User: What is the target, and where does the binder sit on it?

The target sequence: METQPVRVDDIDDLGHVNTVVYLRWVQDVAAAHWESATSPAERADIGWVVLRQEIDYKHPARPGDDVIGRTWVGRPSAATFERHTEILRARDQRVLARARSLWCPVHPGTGRLRRIDSTLHDRFYAH

The starting binder: MKKYKEMKVIIELEPDKDGKFKYVASVIVEFEDGSKKYFDKGKYSSYEELLEELDKLVKKILK

In silico complex, binder last:
């Protein structure tokens, strides 16, 4: 888990973190998890397209908060890669947002669909 | 701007009638007074384009 401070530029006119900032945090946590489980060569060989992103905003993050991203993969699928993410307030671990993401692996040069073999998927389960 | 109790955003990649894929977004907001709003906005050619427009959409819904 990584702790990140809420920045002043992240705040909307309501005093809440902008909706898009939460989606950026979700993406950052997913990218960090992907990088922790792969080599640069593997990452250069696999691109990702978002098929679906669901995010529930439960409680606002505010200036002065630190946030923690927590992420894990869901059940295996031949065609899609399911990921779950929670954004938490660091001081009390309250869930601020929950996301479910569906990704599709592609060849980076062509954008054509590709498969991810089961050994790579299992690596994410093991961390 | 109105205070909300919960908000859900759904982003999907969908085929257009031209056979090209476009991103669409749905926003469902439950406000503290118990009222709800639902809004669809779509037809963005990239995820990044959708994210730029999503911020504007949410601000409009909450006004």
């Amino acid at each position: 888990m990584e702790t990140q401070p809420v920045r002043v530029d992240d705040i909307d006119d309501l005093g809440h973190v902008n909706t898009v900032v939460y989606l950026r945090w979700v993406q950052d946590v997913a990218a960090a998890h992907w990088e922790s489980a792969t080599s640069p060569a593997e990452r250069a060989d696999i691109g990702w397209v978002v098929l679906r992103q669901e995010i529930d905003y439960k409680h606002p993050a505010r200036p002065g908060d630190d946030v923690i991203g927590r992420t894990w993969v869901g059940r295996p699928s031949a065609a899609t890669f399911e990921r779950h993410t929670e954004i938490l307030r660091a001081r009390d671990q309250r869930v601020l947002a929950r996301a479910r993401s569906l990704w599709c692996p592609v060849h980076p040069g062509t954008g054509r669909l590709r498969r991810i073999d089961s050994t790579l998927h299992d690596r994410f389960y093991a961390h | 701007m109105k205070k909300y109790k919960e908000m859900k955003v759904i982003i999907e990649l969908e085929p257009d009638k031209d056979g090209k894929f476009k991103y669409v977004a749905s926003v469902i907001v439950e406000f503290e007074d118990g009222s709800k709003k639902y809004f669809d906005k779509g037809k963005y050619s990239s995820y990044e384009e959708l994210l730029e427009e999503l911020d504007k959409l949410v601000k409009k819904i909450l006004k």

Expert: The target is a bacterial acyl-CoA thioesterase, or possibly one domain of it. The site combines a strand, Val49 to Tyr57, with a helix bearing Thr19, Val20 and Leu23, plus nearby loops. The first strand of the 63-residue minibinder pairs with the target strand through backbone hydrogen bonds, while its helix rests against the target helix. All structures and binding effects discussed here are computed predictions, not measurements.

User: Taking the starting design as the parent, does the p.Met1Pro mutant retain, exceed or fall short of its binding?

Expert: It is predicted to retain it. The binder's Met1, in the opening loop, lies against target Leu14, whereas proline only grazes it. That contact seems to matter little, and the parent stays.

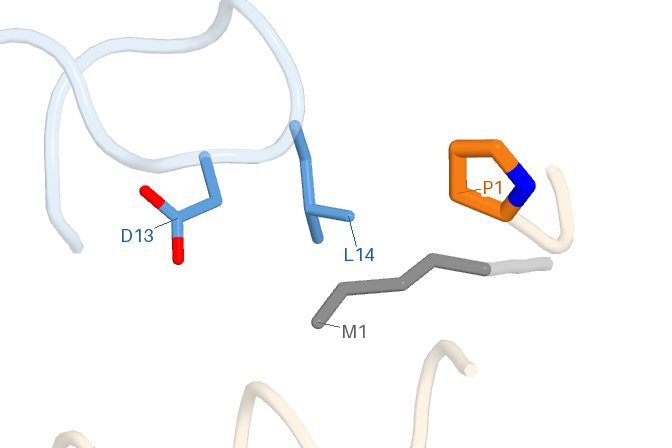
The p.Met1Pro swap near target Asp13 and Leu14, with the old side chain gray, the new one orange and target residues blue. The close-ups each come from a single predicted structure, whose polar contacts are dashed; the description keeps to bonds found in a majority of the models.

User: Is a mutant with p.Glu6Leu, p.Lys8Arg, p.Ile10Asp and p.Leu62Phe worth pursuing?

Expert: Not for binding, which is predicted to be unchanged. On the binder's first strand, Leu6 trades a salt bridge with target Lys58 for contact with target Asp56, to which Arg8 adds a salt bridge. Asp10 pairs with target Arg52 but puts a negative charge beside target Glu54, where isoleucine packs in the parent. In the binder's helix, Phe62 reaches target Leu14. Gains and losses may cancel, and none of these swaps is kept.

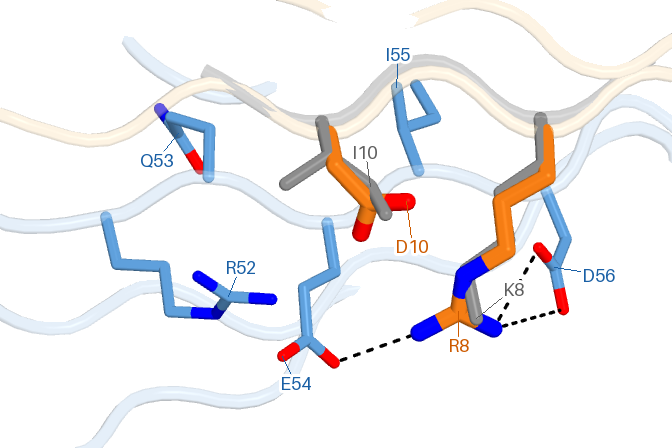
The p.Lys8Arg and p.Ile10Asp swaps beside target Arg52 through Asp56.

User: Do p.Lys5Arg, p.Glu6Arg, p.Glu12Gly and p.Tyr23Trp together make the association less stable?

Expert: Yes, the modelled association becomes less stable. The binder loses two salt bridges: Arg6 now faces target Lys58 with a like charge, and Gly12 has no side chain to offer target Arg52. On the binder's second strand, Trp23 still touches target Val50 but lacks tyrosine's hydrogen bond to its backbone. Arg5, like the lysine it replaces, hardly meets the target. Any of the losses could contribute, and the parent stays.

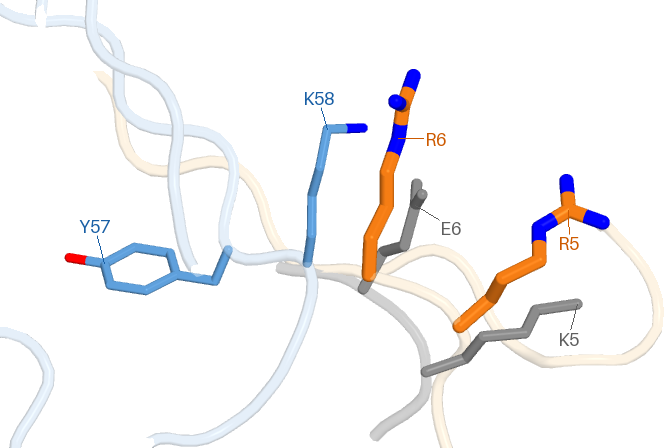
The p.Glu6Arg and p.Lys5Arg swaps near target Tyr57 and Lys58.

User: Does combining p.Met1Gln, p.Ile11Glu, p.Leu13Phe and p.Leu54Phe compromise recognition of the target?

Expert: Yes, predicted recognition is severely compromised. The mutant cannot be placed reliably on the target, so its contacts are unknown. In the parent, Ile11 and Leu13 pair with the backbone of target Gln53 and Leu51 and rest against those residues. Added charge and bulk might disrupt that pairing, but the swaps in the binder's loop and helix could also be responsible. All four are dropped.

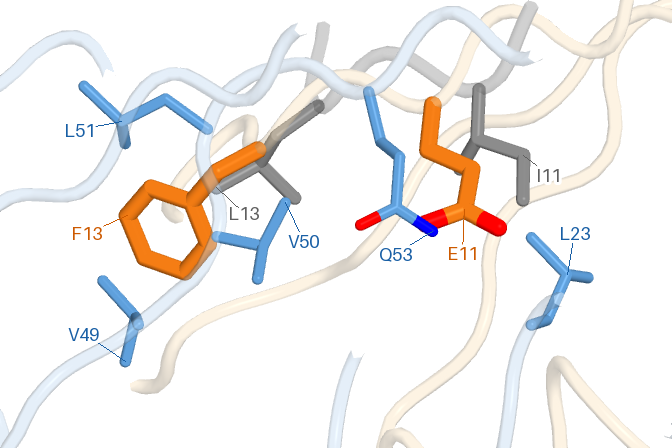
The p.Ile11Glu and p.Leu13Phe swaps with target Leu23, Val49, Val50, Leu51 and Gln53.

User: Determine whether a mutant with p.Met1Pro, p.Lys2Arg, p.Lys3Pro and p.Lys59Glu retains, exceeds or falls short of the parent's binding.

Expert: It exceeds it in the prediction and becomes the parent. Here the binder's Pro1 keeps contact with target Leu14, Arg2 and Pro3 make no lasting contact, and Glu59 approaches the like charge of target Asp13. The apparent gain lies elsewhere: the binder's unchanged Asp55 now meets target Asn18 and hydrogen-bonds to target Thr19. The helix may be settling more favorably, though no single swap can take the credit.

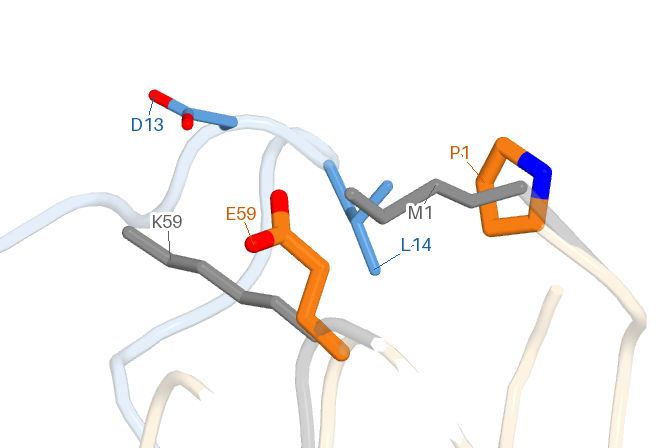
The p.Met1Pro and p.Lys59Glu swaps near target Asp13 and Leu14.

User: Is the p.Ala25Ile mutant worth pursuing for binding?

Expert: Yes, it is predicted to bind better, and it becomes the parent. Position 25, on the binder's second strand, has no lasting target contact with either side chain. However, binder Leu54 now rests on target Val20, and binder Glu12 regains its packing against target Arg52. The larger hydrophobic residue may fill out the binder's own core and support the interface from behind.

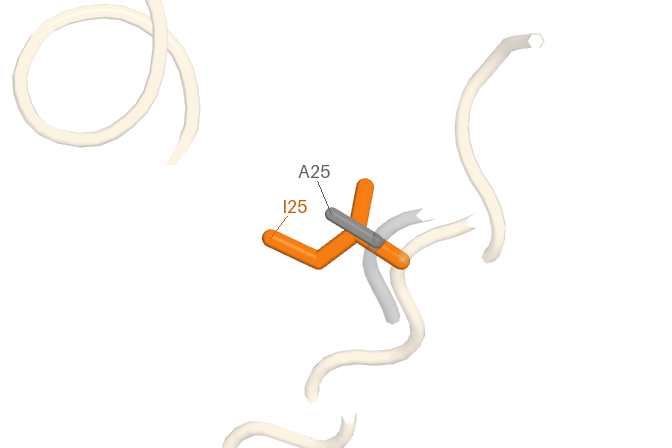
The p.Ala25Ile swap, with no target residue close enough to be drawn.

User: Does p.Gly42His make the association less stable?

Expert: No, predicted stability is about the same. Neither glycine nor histidine engages the target from this binder loop, and the swap is not kept.

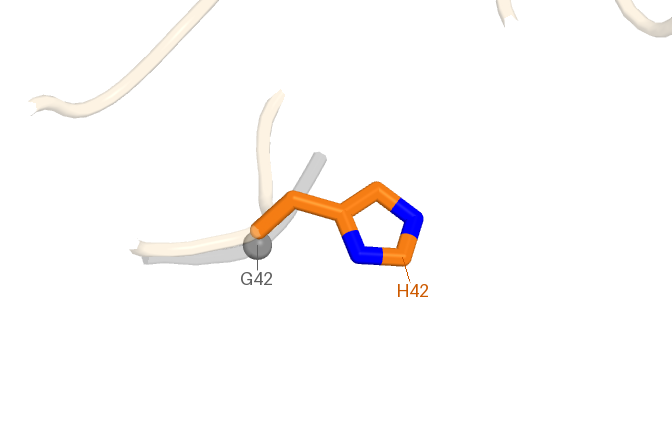
The p.Gly42His swap, with no target residue near enough to show.

User: Do p.Glu6Leu, p.Met7Glu, p.Glu48Asp and p.Leu51Pro together compromise recognition?

Expert: Yes, recognition is predicted to suffer. The binder's Glu7 keeps the backbone bond to target Tyr57 but loses methionine's packing there. Its Pro51 scarcely reaches target Val20 and Leu23, which leucine covers, and proline also tends to disturb helices. Binder Leu6 exchanges the salt bridge to target Lys58 for contact with target Thr19 and Tyr57, while binder Asp48 has no steady partner. New salt bridges from binder Lys8 to target Glu54 and Asp56 apparently fail to compensate, so the parent stays.

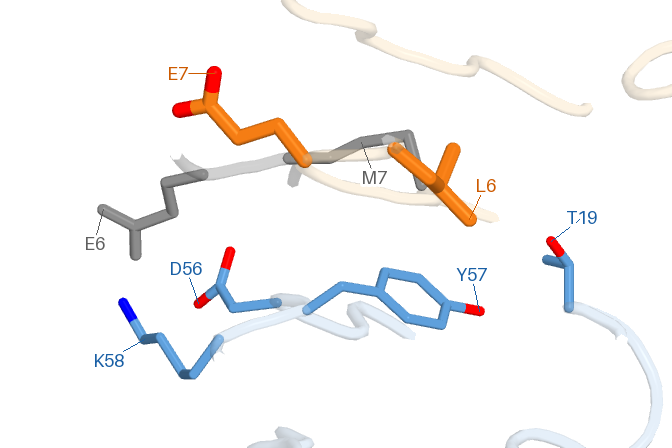
The p.Met7Glu and p.Glu6Leu swaps with target Thr19, Asp56, Tyr57 and Lys58.

User: Does the p.Val9Trp mutant retain, exceed or fall short of the parent's binding?

Expert: It is predicted to fall far short and is dropped. The binder's Val9, midway along the pairing strand, sits against target Ile55 and Tyr57. Tryptophan keeps these contacts and also reaches target Thr19, Val20 and Leu23. Meanwhile, binder Leu51 loses target Val20, and binder Glu6 loses its salt bridge. The large ring probably crowds the space between strand and helix, so touching more residues need not mean fitting better.

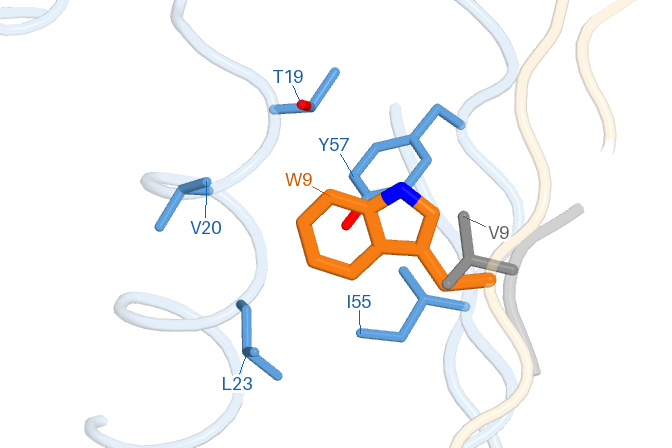
The p.Val9Trp swap among target Thr19, Val20, Leu23, Ile55 and Tyr57.

User: Is the p.Val9Leu mutant worth pursuing?

Expert: Not for binding; the prediction is essentially unchanged. Leucine preserves valine's backbone bond to target Ile55 and its packing with target Ile55 and Tyr57, and binder Ile11 gains contact with target Gln53. A modestly larger aliphatic side chain seems tolerated, but the parent keeps valine.

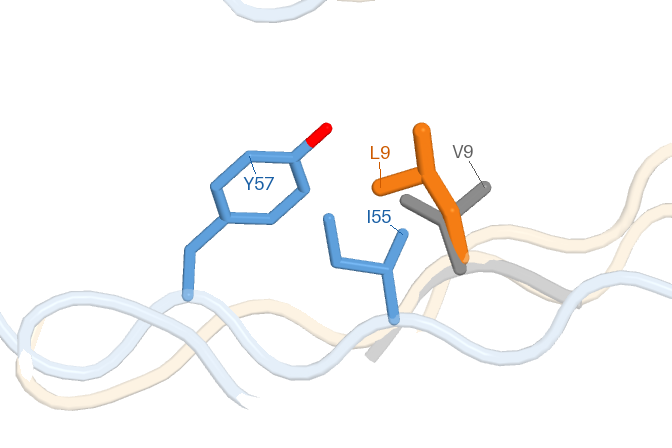
The p.Val9Leu swap beside target Ile55 and Tyr57.

User: Does p.Met7Val make the association less stable?

Expert: Yes, the computed association is far less stable, and the swap is dropped. Like methionine, valine pairs with the backbone of target Tyr57 and lies against that residue, so the contacts do not explain the loss. Perhaps methionine's long, flexible chain fills the space in a way that a short, branched one cannot.

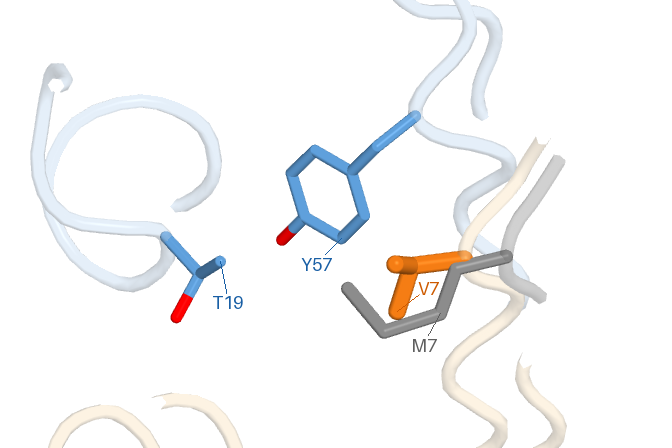
The p.Met7Val swap near target Thr19 and Tyr57.

User: Does p.Tyr47Trp compromise recognition of the target?

Expert: Yes, modelled recognition is compromised. Tyr47, in the binder's helix, touches target Val50 and Gln53 and hydrogen-bonds to the latter. Tryptophan keeps the packing and extends to target Gln27, but loses the hydrogen bond. This suggests that the hydroxyl is worth more than extra ring surface, and tyrosine stays.

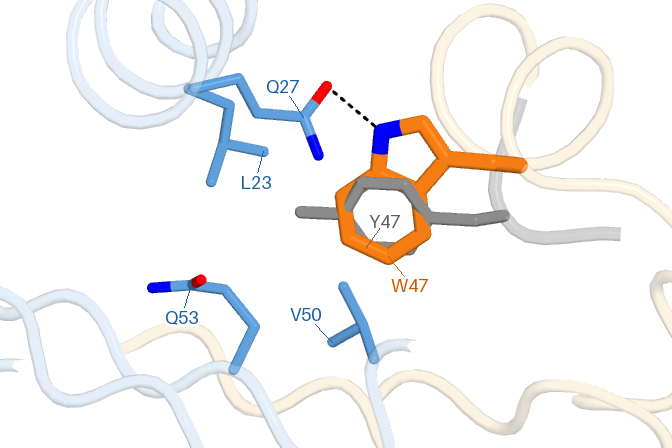
The p.Tyr47Trp swap with target Leu23, Gln27, Val50 and Gln53.

User: Determine whether combining p.Tyr4Val, p.Val9Met, p.Ile11Thr and p.Leu51Trp retains, exceeds or falls short of the parent's binding.

Expert: Predicted binding falls far short. The binder's Met9 and Thr11 maintain the strand pairing, and Val4 gives up only a faint touch on target Tyr57. Binder Trp51, however, leaves target Val20 for Gln27, while binder Asp55 loses its hydrogen bonds to the backbone of target Thr19 and Val20. Bulk at position 51 may displace the helix, although that swap is not tested alone. The parent stays.

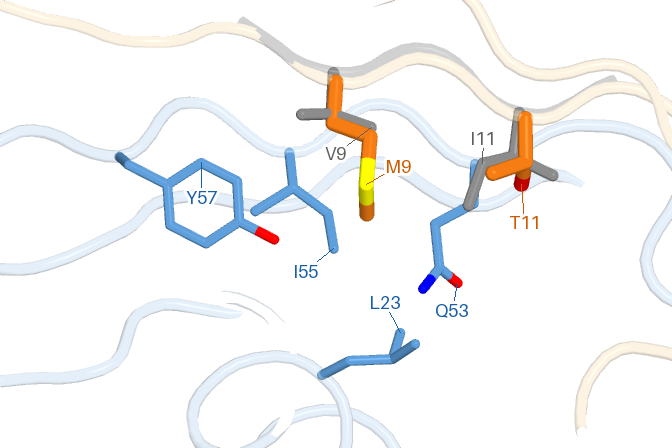
The p.Val9Met and p.Ile11Thr swaps with target Leu23, Gln53, Ile55 and Tyr57.

User: Is the p.Lys63Gln mutant worth pursuing?

Expert: Not for binding, which is expected to stay the same. The binder's terminal residue has no steady hold on the target as either lysine or glutamine, and the swap is set aside.

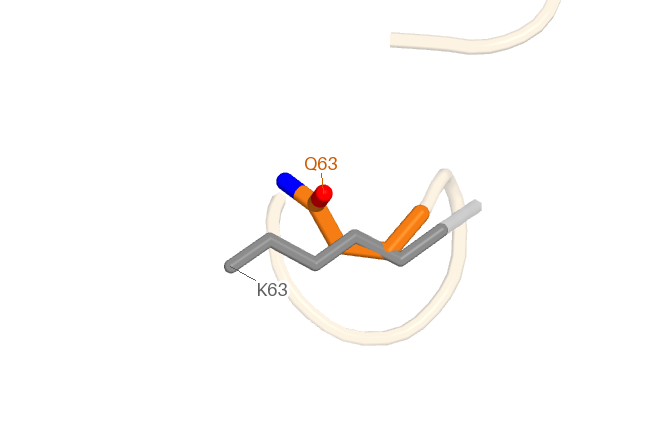
The p.Lys63Gln swap, with no target residue close enough to appear.

User: Does p.Met7Glu on its own make the association less stable?

Expert: Yes, it is predicted to become far less stable. The binder's Glu7 keeps both backbone pairing and packing with target Tyr57 and even adds a hydrogen bond to target Thr19. The cost may come from partly burying a charge where methionine provides a long nonpolar chain. The earlier combination containing this swap suffers less, a hint that effects do not simply add. Methionine stays.

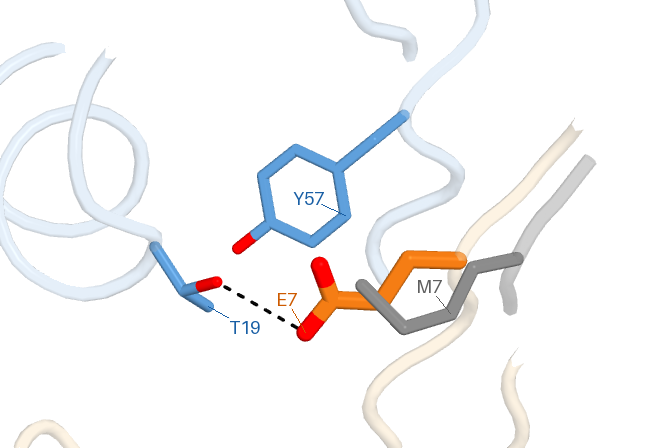
The p.Met7Glu swap near target Thr19 and Tyr57.

User: Does p.Val9Ile compromise recognition of the target?

Expert: No, predicted recognition improves, and the swap is kept. The binder's Ile9 retains the backbone bond to target Ile55 and contact with target Tyr57, but no longer packs against Ile55, so the contacts alone do not explain the gain. Isoleucine adds a little volume while keeping valine's strand-favoring branch near the backbone. That could distinguish it from leucine and methionine, which lack this branch, and from the much bulkier tryptophan.

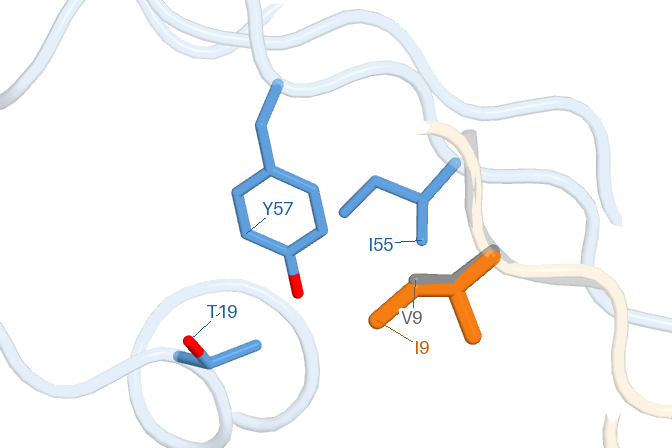
The p.Val9Ile swap with target Thr19, Ile55 and Tyr57.

User: Which design comes out best overall?

Expert: The one carrying p.Met1Pro, p.Lys2Arg, p.Lys3Pro, p.Val9Ile, p.Ala25Ile and p.Lys59Glu. Its predicted binding is far better than the starting design's, and its interface is modelled with confidence.

Its sequence: PRPYKEMKIIIELEPDKDGKFKYVISVIVEFEDGSKKYFDKGKYSSYEELLEELDKLVEKILK

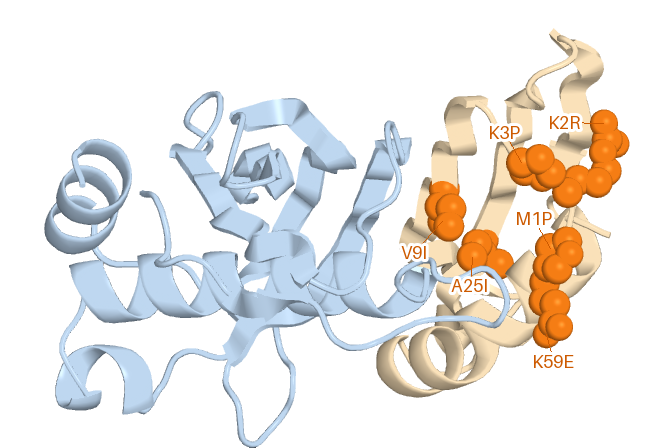
The whole final complex, with the target pale blue, the binder pale orange and side chains that differ from the start as orange spheres.

User: What does this target want from a binder?

Expert: The predictions favor a strand whose positions 7, 9, 11 and 13 pair with the backbone of target Tyr57, Ile55, Gln53 and Leu51, respectively. Binder position 7 does best with long, nonpolar methionine, and position 9 with compact, branched isoleucine. Hydrophobic Ile11 and Leu13 look worth keeping, though they are only changed in combinations.

Around that strand, the favored binder uses Tyr23 to hydrogen-bond to the backbone of target Val50, and Tyr47 to bond to target Gln53. Its Leu51 and Leu54 cover the target helix around Val20, its Asp55 bonds to the backbone of target Thr19 and Val20, and its Ile25 probably supports the fold. Binder Glu6, Glu12 and Glu48 form salt bridges with target Lys58, Arg52 and Arg24, though their individual value is untested.

The predictions disfavor valine or glutamate at binder position 7 and tryptophan at 9 or 47. Less certainly, since the evidence comes from combined swaps, they also argue against proline or tryptophan at 51, charge at 11, extra bulk at 13 or 23, and removing the acidic side chains at both 6 and 12.